The target is the bacterial UPF0235 protein BWZ02_01255: MSTSPNPAAANTPAWLRPHSNGVLLRLHVQPRAGRTEVCGEFGDRLKLRVAGPPVDNKANREIIAFLAKALAVSRGEITIVRGETGRDKDVLAHGVTAAAAAAALRT

The starting binder is a nanobody: QVQLVESGGGLVQAGGSLRLSCGASGTDSILLLMGWYRQASGKQRELVASITSEGFINYADSVKGRFTISRDNAKNTVYLQMNSLKPEDTAVYYCKAFMERGGYFNLYWGQGTQVTVSS

A model of the two together, with the target as the first chain:
């Protein structure tokens, strides 16, 4: 007889924190790229190049759109909760497991 | 123990207004995100409005221009001013709070408050 807890949280990258309704993503953002793409890790954060200039909300909207597509959730499930105007951002994503998010963002 | 308490719901005629409040008690933690979701009978819970501790606001398209979210950081309280109410706004409204304490993240929901808009 065995009961096996789900071990996925034990191998979660430093940039990904599970919570009861999804994940929190810790990002380091580099704007003014030619395309939006994941670029590995920067410290304990996931590095993301972001297409376009860092003006007003354009970079943040691009980040939300990219993550929604990558995580297969609607844009309403993605919220920047810290660092709206800075390069280090904490992003809340609803409706995705830690395992799915890690798989989707490990290019 | 963190608790979220909603108030201000009720019955109102179409075109009317209500103001919802949600206070967070039991913590001195930083509330990174507070907001409102709603669930109409037979439908899934949907975002209405959210506001971050840095003041970044999101609204659902269906409420833009009619609803205004605000927060009082000193009281850990979020408000939703709902104007020009429509029967389609009838739902249970839930407060949500996302907080950080010592590097750990926690998500809390209130118990909900009923808003009924009669035609």
């Amino acid at each position: 007889m065995s009961t096996s807890p789900n071990p996925a949280a034990a191998n979660t990258p430093a940039w990904l924190r599970p919570h009861s309704n999804g994940v929190l993503l810790r990002l380091h953002v580099q704007p003014r790229a030619g395309r939006t793409e994941v670029c590995g890790e920067f410290g304990d954060r996931l590095k993301l190049r972001v297409a376009g200039p860092p003006v007003d909300n354009k970079a943040n909207r691009e980040i939300i759109a990219f993550l929604a597509k990558a995580l297969a959730v609607s844009r309403g499930e993605i919220t920047i909760v810290r660092g709206e105007t800075g390069r280090d951002k904490d992003v809340l994503a609803h409706g995705v497991t830690a395992a799915a998010a890690a798989a989707a963002l490990r290019t | 123990q963190v608790q979220l308490v909603e108030s201000g719901g009720g019955l109102v005629q179409a075109g009317g207004s209500l103001r919802l409040s949600c206070g967070a008690s039991g913590t001195d933690s930083i509330l990174l995100l507070m907001g409102w979701y709603r669930q109409a009978s037979g439908k899934q819970r949907e975002l209405v409005a959210s506001i971050t501790s840095e003041g970044f606001i999101n609204y659902a398209d269906s409420v833009k221009g009619r609803f205004t979210i605000s927060r009082d950081n000193a009281k850990n309280t979020v408000y939703l001013q709902m104007n020009s109410l429509k029967p389609e706004d009838t739902a249970v409204y839930y407060c949500k709070a996302f907080m950080e304490r010592g590097g750990y993240f926690n998500l809390y929901w209130g118990q909900g408050t009923q808003v009924t808009v009669s035609s």

The site centers on target strands carrying R17, L24, T79 to R82, L92 and H94. It is bordered by loops at H19 to N21 and G83 to T85, and by helical G76 and E77. At the start, the binder's L32, L33 and T52 gather around target V81, while its E54 hydrogen-bonds to the backbone of G83 and E84. In CDR3, F98 rests on target H19, L24 and L92, and E100 forms a salt bridge with R82. Numbering is sequential along each chain and follows no antibody scheme.

Every structure and effect described here comes from computational prediction, not measurement. Each round mutates the reference, the best design so far, and is compared with it.

## Round 1: F56K

F56K probably leaves the binder holding the target more tightly. In CDR2, phenylalanine lies against target E84, and lysine keeps that contact, although binder T52 slips off V81. A positive charge may suit this spot, where the binder's E54 sits close to the equally negative E84, but no salt bridge appears. K56 joins the reference.

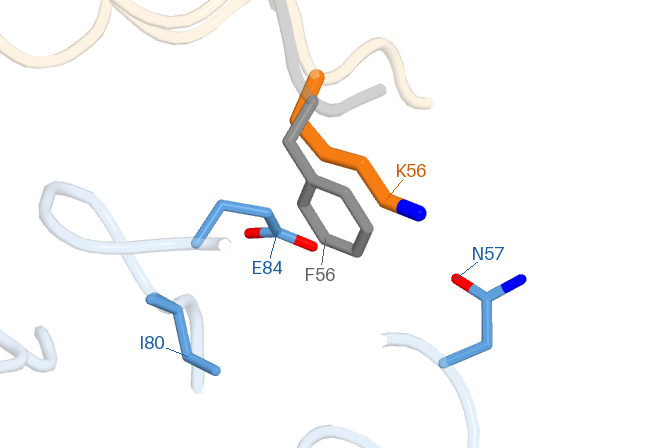
F56K beside target N57, I80 and E84, with the old side chain in gray, the new one in orange and target residues in blue. In every panel, a dashed line is a polar contact in that particular model; the description keeps to bonds found in a majority of the models.

## Round 2: S50N, K96L and F105S

Together, S50N, K96L and F105S seem to help predicted binding. In CDR2, S50 has no steady partner, whereas the longer asparagine hydrogen-bonds to target T79. In CDR3, K96 only grazes target H94, and leucine settles against it. Serine at 105 gives up phenylalanine's packing on R17 and L24 and just brushes H19 and L24.

The binder's framework also engages: Y37 packs against H94 and hydrogen-bonds to it and to the G76 backbone. This round cannot divide the credit, and all three mutations carry forward.

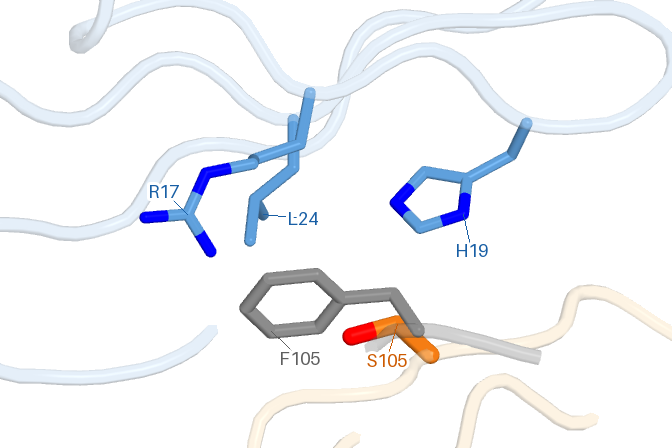
F105S with target R17, H19 and L24.

## Round 3: L32W

With L32W in place, the binder is predicted to fall far short of the reference. The CDR1 leucine lies against target V81 and R82, while the tryptophan variant has no reliable placement on the target. The large, rigid ring may not fit where leucine does. L32 stays.

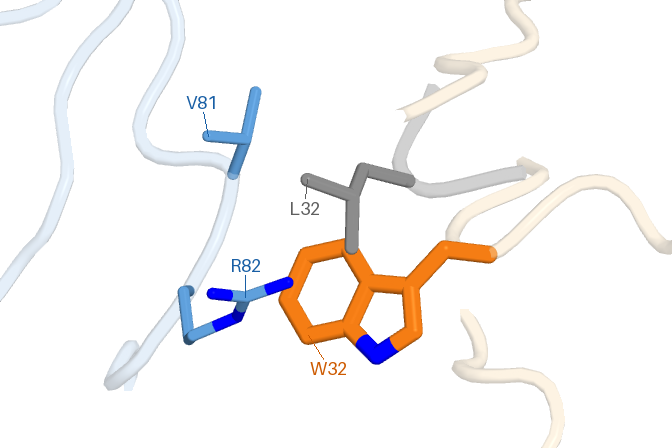
L32W with target V81 and R82.

## Round 4: N50S, K56F and G103D

The computed outcome of N50S, K56F and G103D is a large loss of binding. In the reference, N50 bonds to target T79, K56 lies against E84, and G103 in CDR3 skims R17. The variant cannot be placed with confidence, so its contacts are unknown. Serine may be too short to reach T79, or aspartate may restrict a loop that needs glycine's flexibility. None of the three is kept.

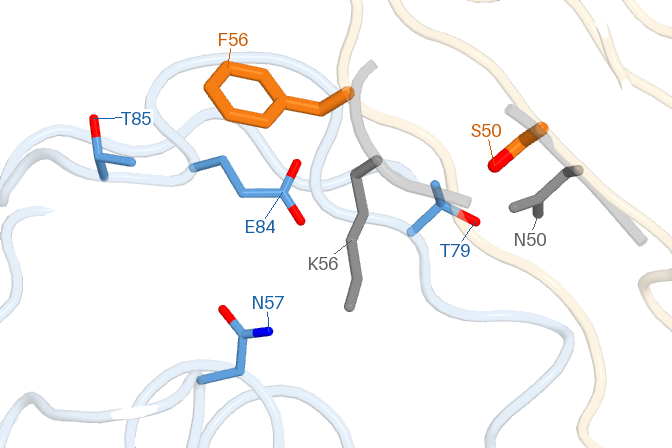
K56F and N50S with target N57, T79, E84 and T85.

## Round 5: L107D

With L107D, predicted binding goes down. This CDR3 leucine lightly touches target S20, N21, L92 and H94. Aspartate adds a hydrogen bond to H94, and binder E100 comes to rest on L24. However, Y37 loses its bonds to G76 and H94, and L33 leaves V81. The new polar contact apparently does not pay for those it disturbs, and L107 remains.

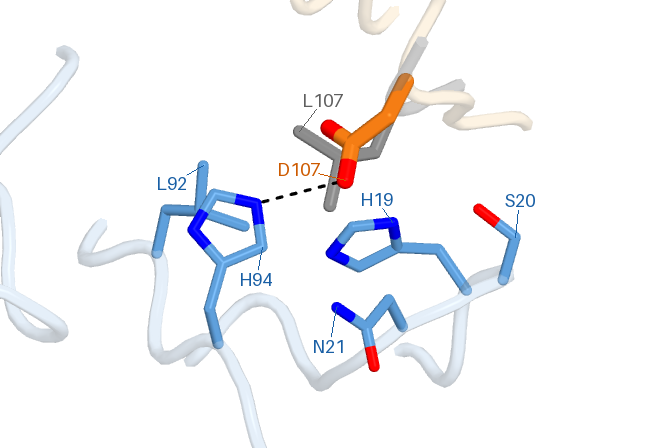
L107D with target H19, S20, N21, L92 and H94.

## Round 6: L96K

For L96K, the model expects binding to fall sharply. Leucine packs against target H94, but the restored lysine finds no steady partner. Binder Y37 again loses its bonds to G76 and H94, and L33 comes off T79. This reversal isolates one mutation from round 2 and supports a real contribution from L96, perhaps because a nonpolar side chain helps seat H94 near Y37. The reference keeps leucine.

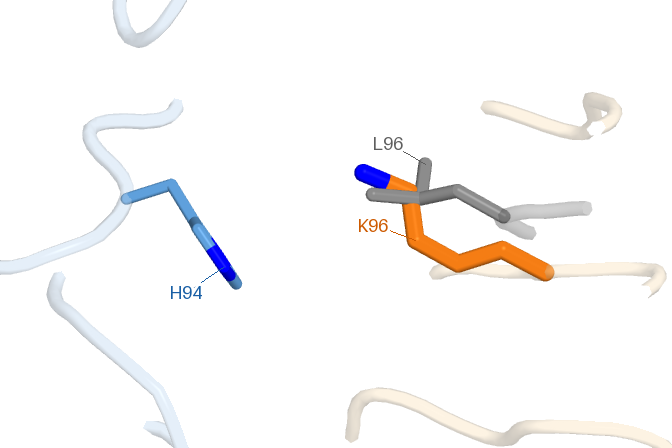
L96K with target H94.

## Round 7: N50W, F98W and L107Q

N50W, F98W and L107Q probably leave the binder holding the target far less tightly. They replace the asparagine bonded to target T79, the phenylalanine nestled among H19, L24, V81 and L92, and the leucine at the edge of L92 and H94. No dependable pose emerges. Two tryptophans could crowd the site, and glutamine brings polarity to a partly nonpolar patch, but the effects cannot be separated. The reference stands.

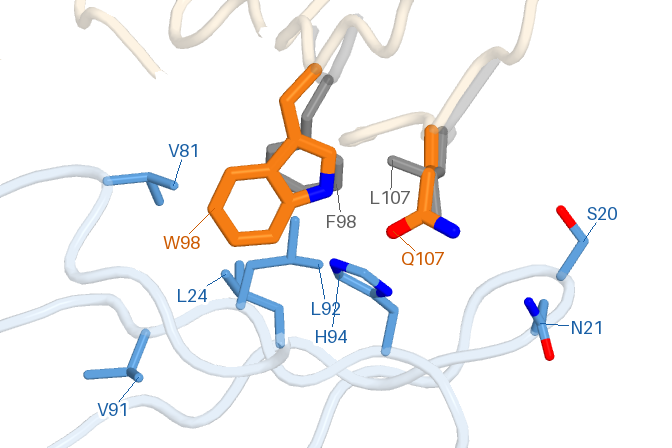
F98W and L107Q, with the variant laid onto the earlier design's pose, near target S20, N21, L24, V81, L92 and H94.

## Round 8: L32I

L32I seems to hurt predicted binding badly. Leucine's packing on target V81 and R82 gives way to an uncertain pose. Isoleucine has the same size and similar hydrophobicity but branches closer to the backbone, so shape may matter here as well as bulk. The mutation is dropped.

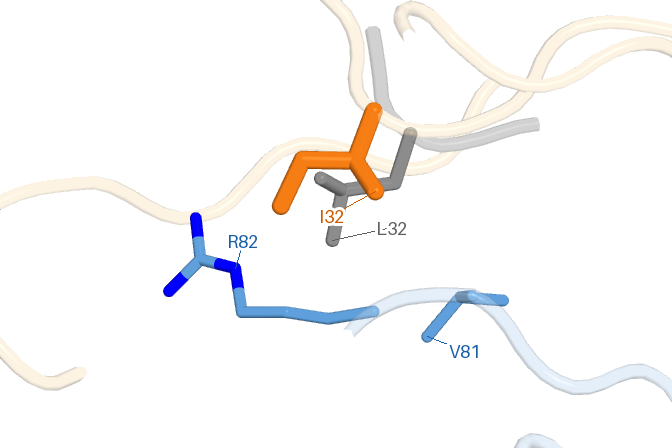
L32I with target V81 and R82.

## Round 9: K56F and S105H

With K56F and S105H in place, the binder is predicted to outperform the reference. Phenylalanine at 56 covers target T85 as well as E84, and histidine at 105 packs on L24, which serine hardly reaches. Nearby, binder L107 gains packing on L92 and a hydrogen bond from its backbone to S20.

Both rings plausibly offer more surface for packing, though neither is tested alone. Since lysine is favored in round 1, the preference at 56 may depend on the rest of the binder. This variant becomes the reference.

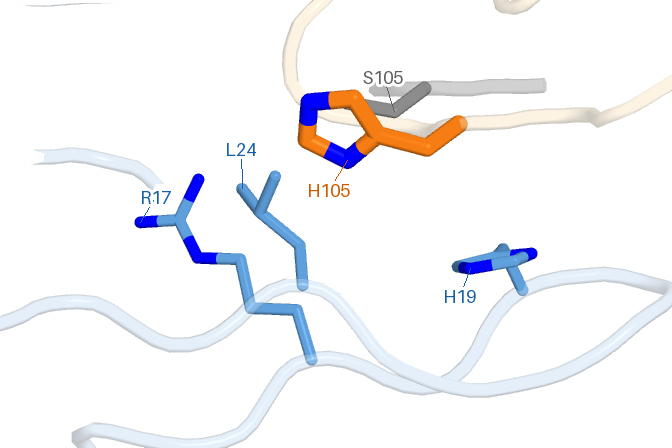
S105H with target R17, H19 and L24.

## Round 10: E100Y

The predicted outcome of E100Y is a severe loss of binding. Glutamate forms a salt bridge with target R82, and the tyrosine variant has no trustworthy pose. Losing the negative charge is a likely cause, although the added bulk could contribute. E100 is retained.

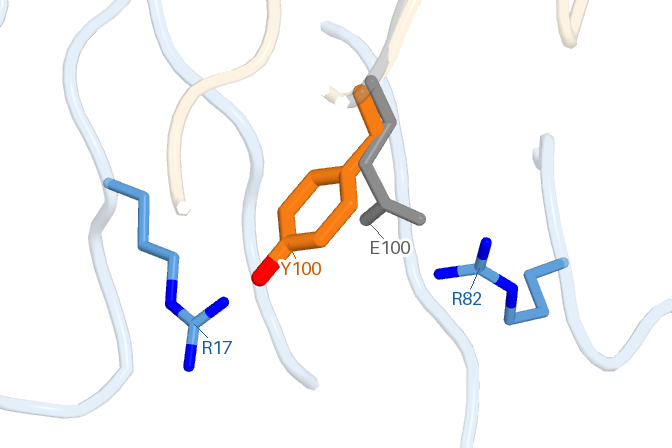
E100Y, with the variant laid onto the earlier design's pose, near target R17 and R82.

## Round 11: L107I

With L107I, computed binding drops steeply. Leucine now packs against target H19, N21, L92 and H94, and its backbone bonds to S20. Isoleucine keeps only the H19 contact. The framework loosens too, as Y37 loses G76 and its packing on H94, and L47 leaves G76. As with aspartate, replacing this leucine seems to unsettle the neighboring interface, even though the side chain stays nonpolar. L107 stays.

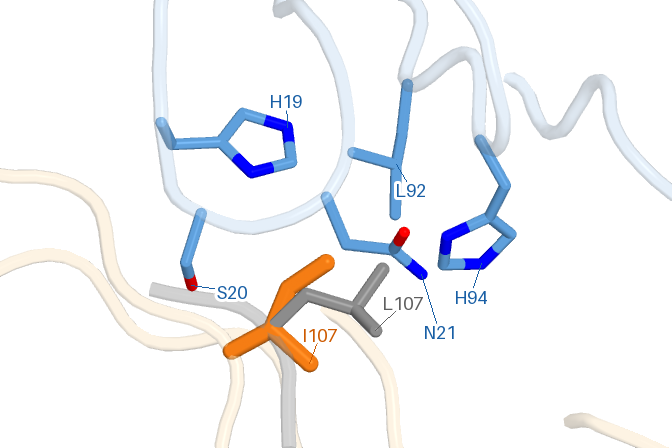
L107I with target H19, S20, N21, L92 and H94.

## Round 12: L96Y and E100R

For L96Y and E100R together, the model expects a large fall in binding. In this reference, L96 only brushes target H94, while E100 pairs with R82. The variant's placement is uncertain. Arginine would put a positive charge near R82, and tyrosine might crowd H94, so either could be responsible. Both are discarded.

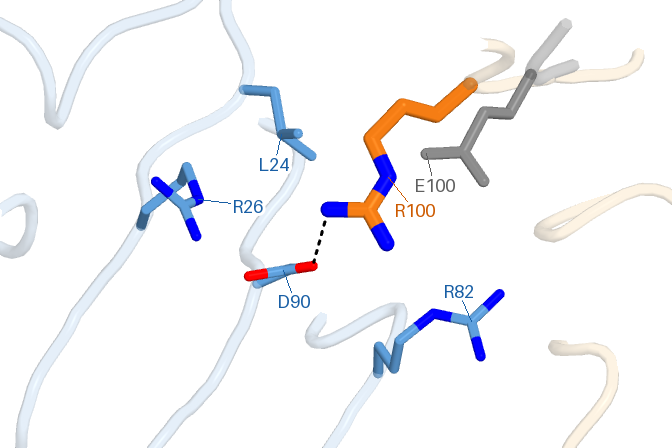
E100R with target L24, R26, R82 and D90.

## Round 13: L96F, E100N and L107P

L96F, E100N and L107P probably weaken binding a great deal. No convincing pose remains to show the new contacts. Phenylalanine adds bulk beside target H94, and neutral asparagine cannot form glutamate's salt bridge with R82. Proline constrains the backbone and lacks its amide hydrogen, which could disturb leucine's broad packing and the bond to S20. Any of these may contribute, and the reference is unchanged.

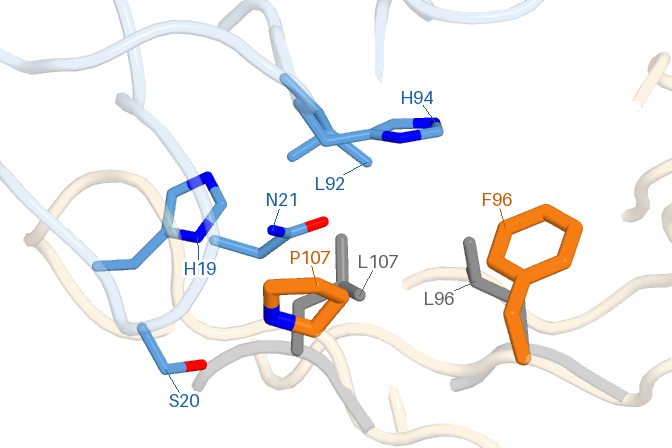
L107P and L96F, with the variant laid onto the earlier design's pose, near target H19, S20, N21, L92 and H94.

## Round 14: F56H, L96T and G103Q

The combination of F56H, L96T and G103Q seems very harmful to predicted binding. Histidine keeps the packing on target E84 and adds a hydrogen bond there, but loses T85. T96 and Q103 have no steady partners, where leucine and glycine graze H94 and R17.

Binder E100 gains a salt bridge with R17, yet F98 leaves L24, and Y37 loses its G76 bond and H94 packing. New polar contacts again appear not to offset the losses, and the set is rejected.

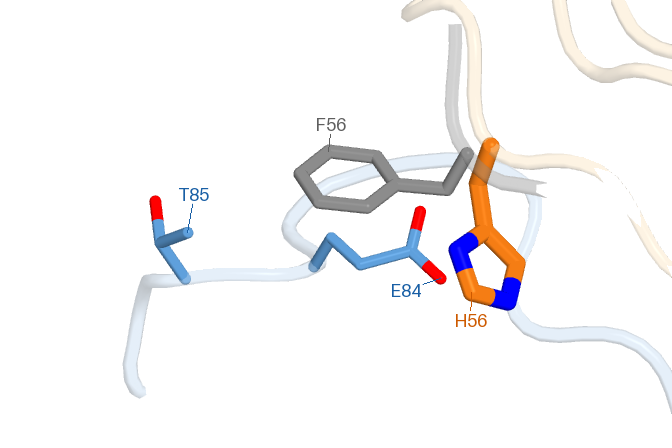
F56H with target E84 and T85.

## Round 15: L96N

With L96N in place, the binder is expected to perform far below the reference. Leucine's light touch on target H94 is replaced by a pose too uncertain to read. That contact alone hardly explains the loss. Asparagine is similar in size but polar, so L96 may serve as nonpolar support for the surrounding interface. It is kept.

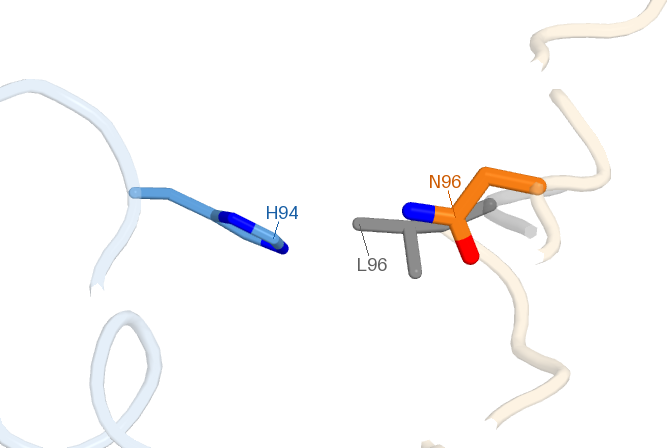
L96N with target H94.

## Round 16: L32V

The modelled outcome of L32V is a large loss of binding. In this reference leucine packs on target V81, and valine touches both V81 and R82, so the local contacts do not explain the result. Elsewhere, binder F98 loses V81 and L107 loses L92. The shorter side chain may shift how the whole binder sits, and L32 remains.

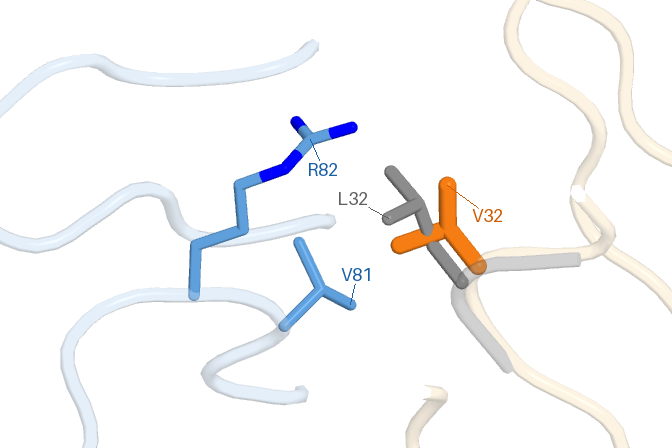
L32V with target V81 and R82.

## The resulting design

The best design overall comes from round 9: QVQLVESGGGLVQAGGSLRLSCGASGTDSILLLMGWYRQASGKQRELVANITSEGFINYADSVKGRFTISRDNAKNTVYLQMNSLKPEDTAVYYCLAFMERGGYHNLYWGQGTQVTVSS

It differs from the start by S50N, K96L and F105H, with position 56 back at phenylalanine. Its predicted binding is far better than that of the starting nanobody, and its interface is modelled with confidence.

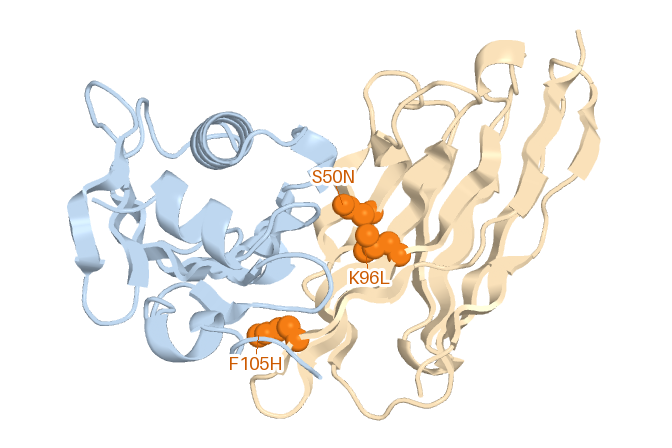
The final complex, with the target in pale blue, the binder in pale orange and the side chains that differ from the start as orange spheres.

## What this target wants

The predictions favor closely fitted nonpolar contacts across the target's strands. The binder's L32 and L33 cover V81, F98 lies among H19, L24, V81 and L92, and L107 spans H19, N21, L92 and H94. Leucine is preferred at 32, 96 and 107 over every alternative tried, including isoleucine at 32 and 107.

Around this core, the predictions favor an acidic residue at binder position 100, facing target R82. The best design also has hydrogen bonds from N50 to T79 and from E54 to the G83 and E84 backbone, with rings at 56 against E84 and T85 and at 105 against L24. The individual value of these contacts is less certain. The framework takes part through Y37, L47 and W109 around target G76 and H94, and every variant seen to lose the bond from Y37 to G76 has weaker predicted binding.

The changes to avoid, by these predictions, are altering the size or branching at 32, placing polar or charged side chains at 96 or 107, removing the negative charge at 100, and gaining a polar contact at the expense of the surrounding interface.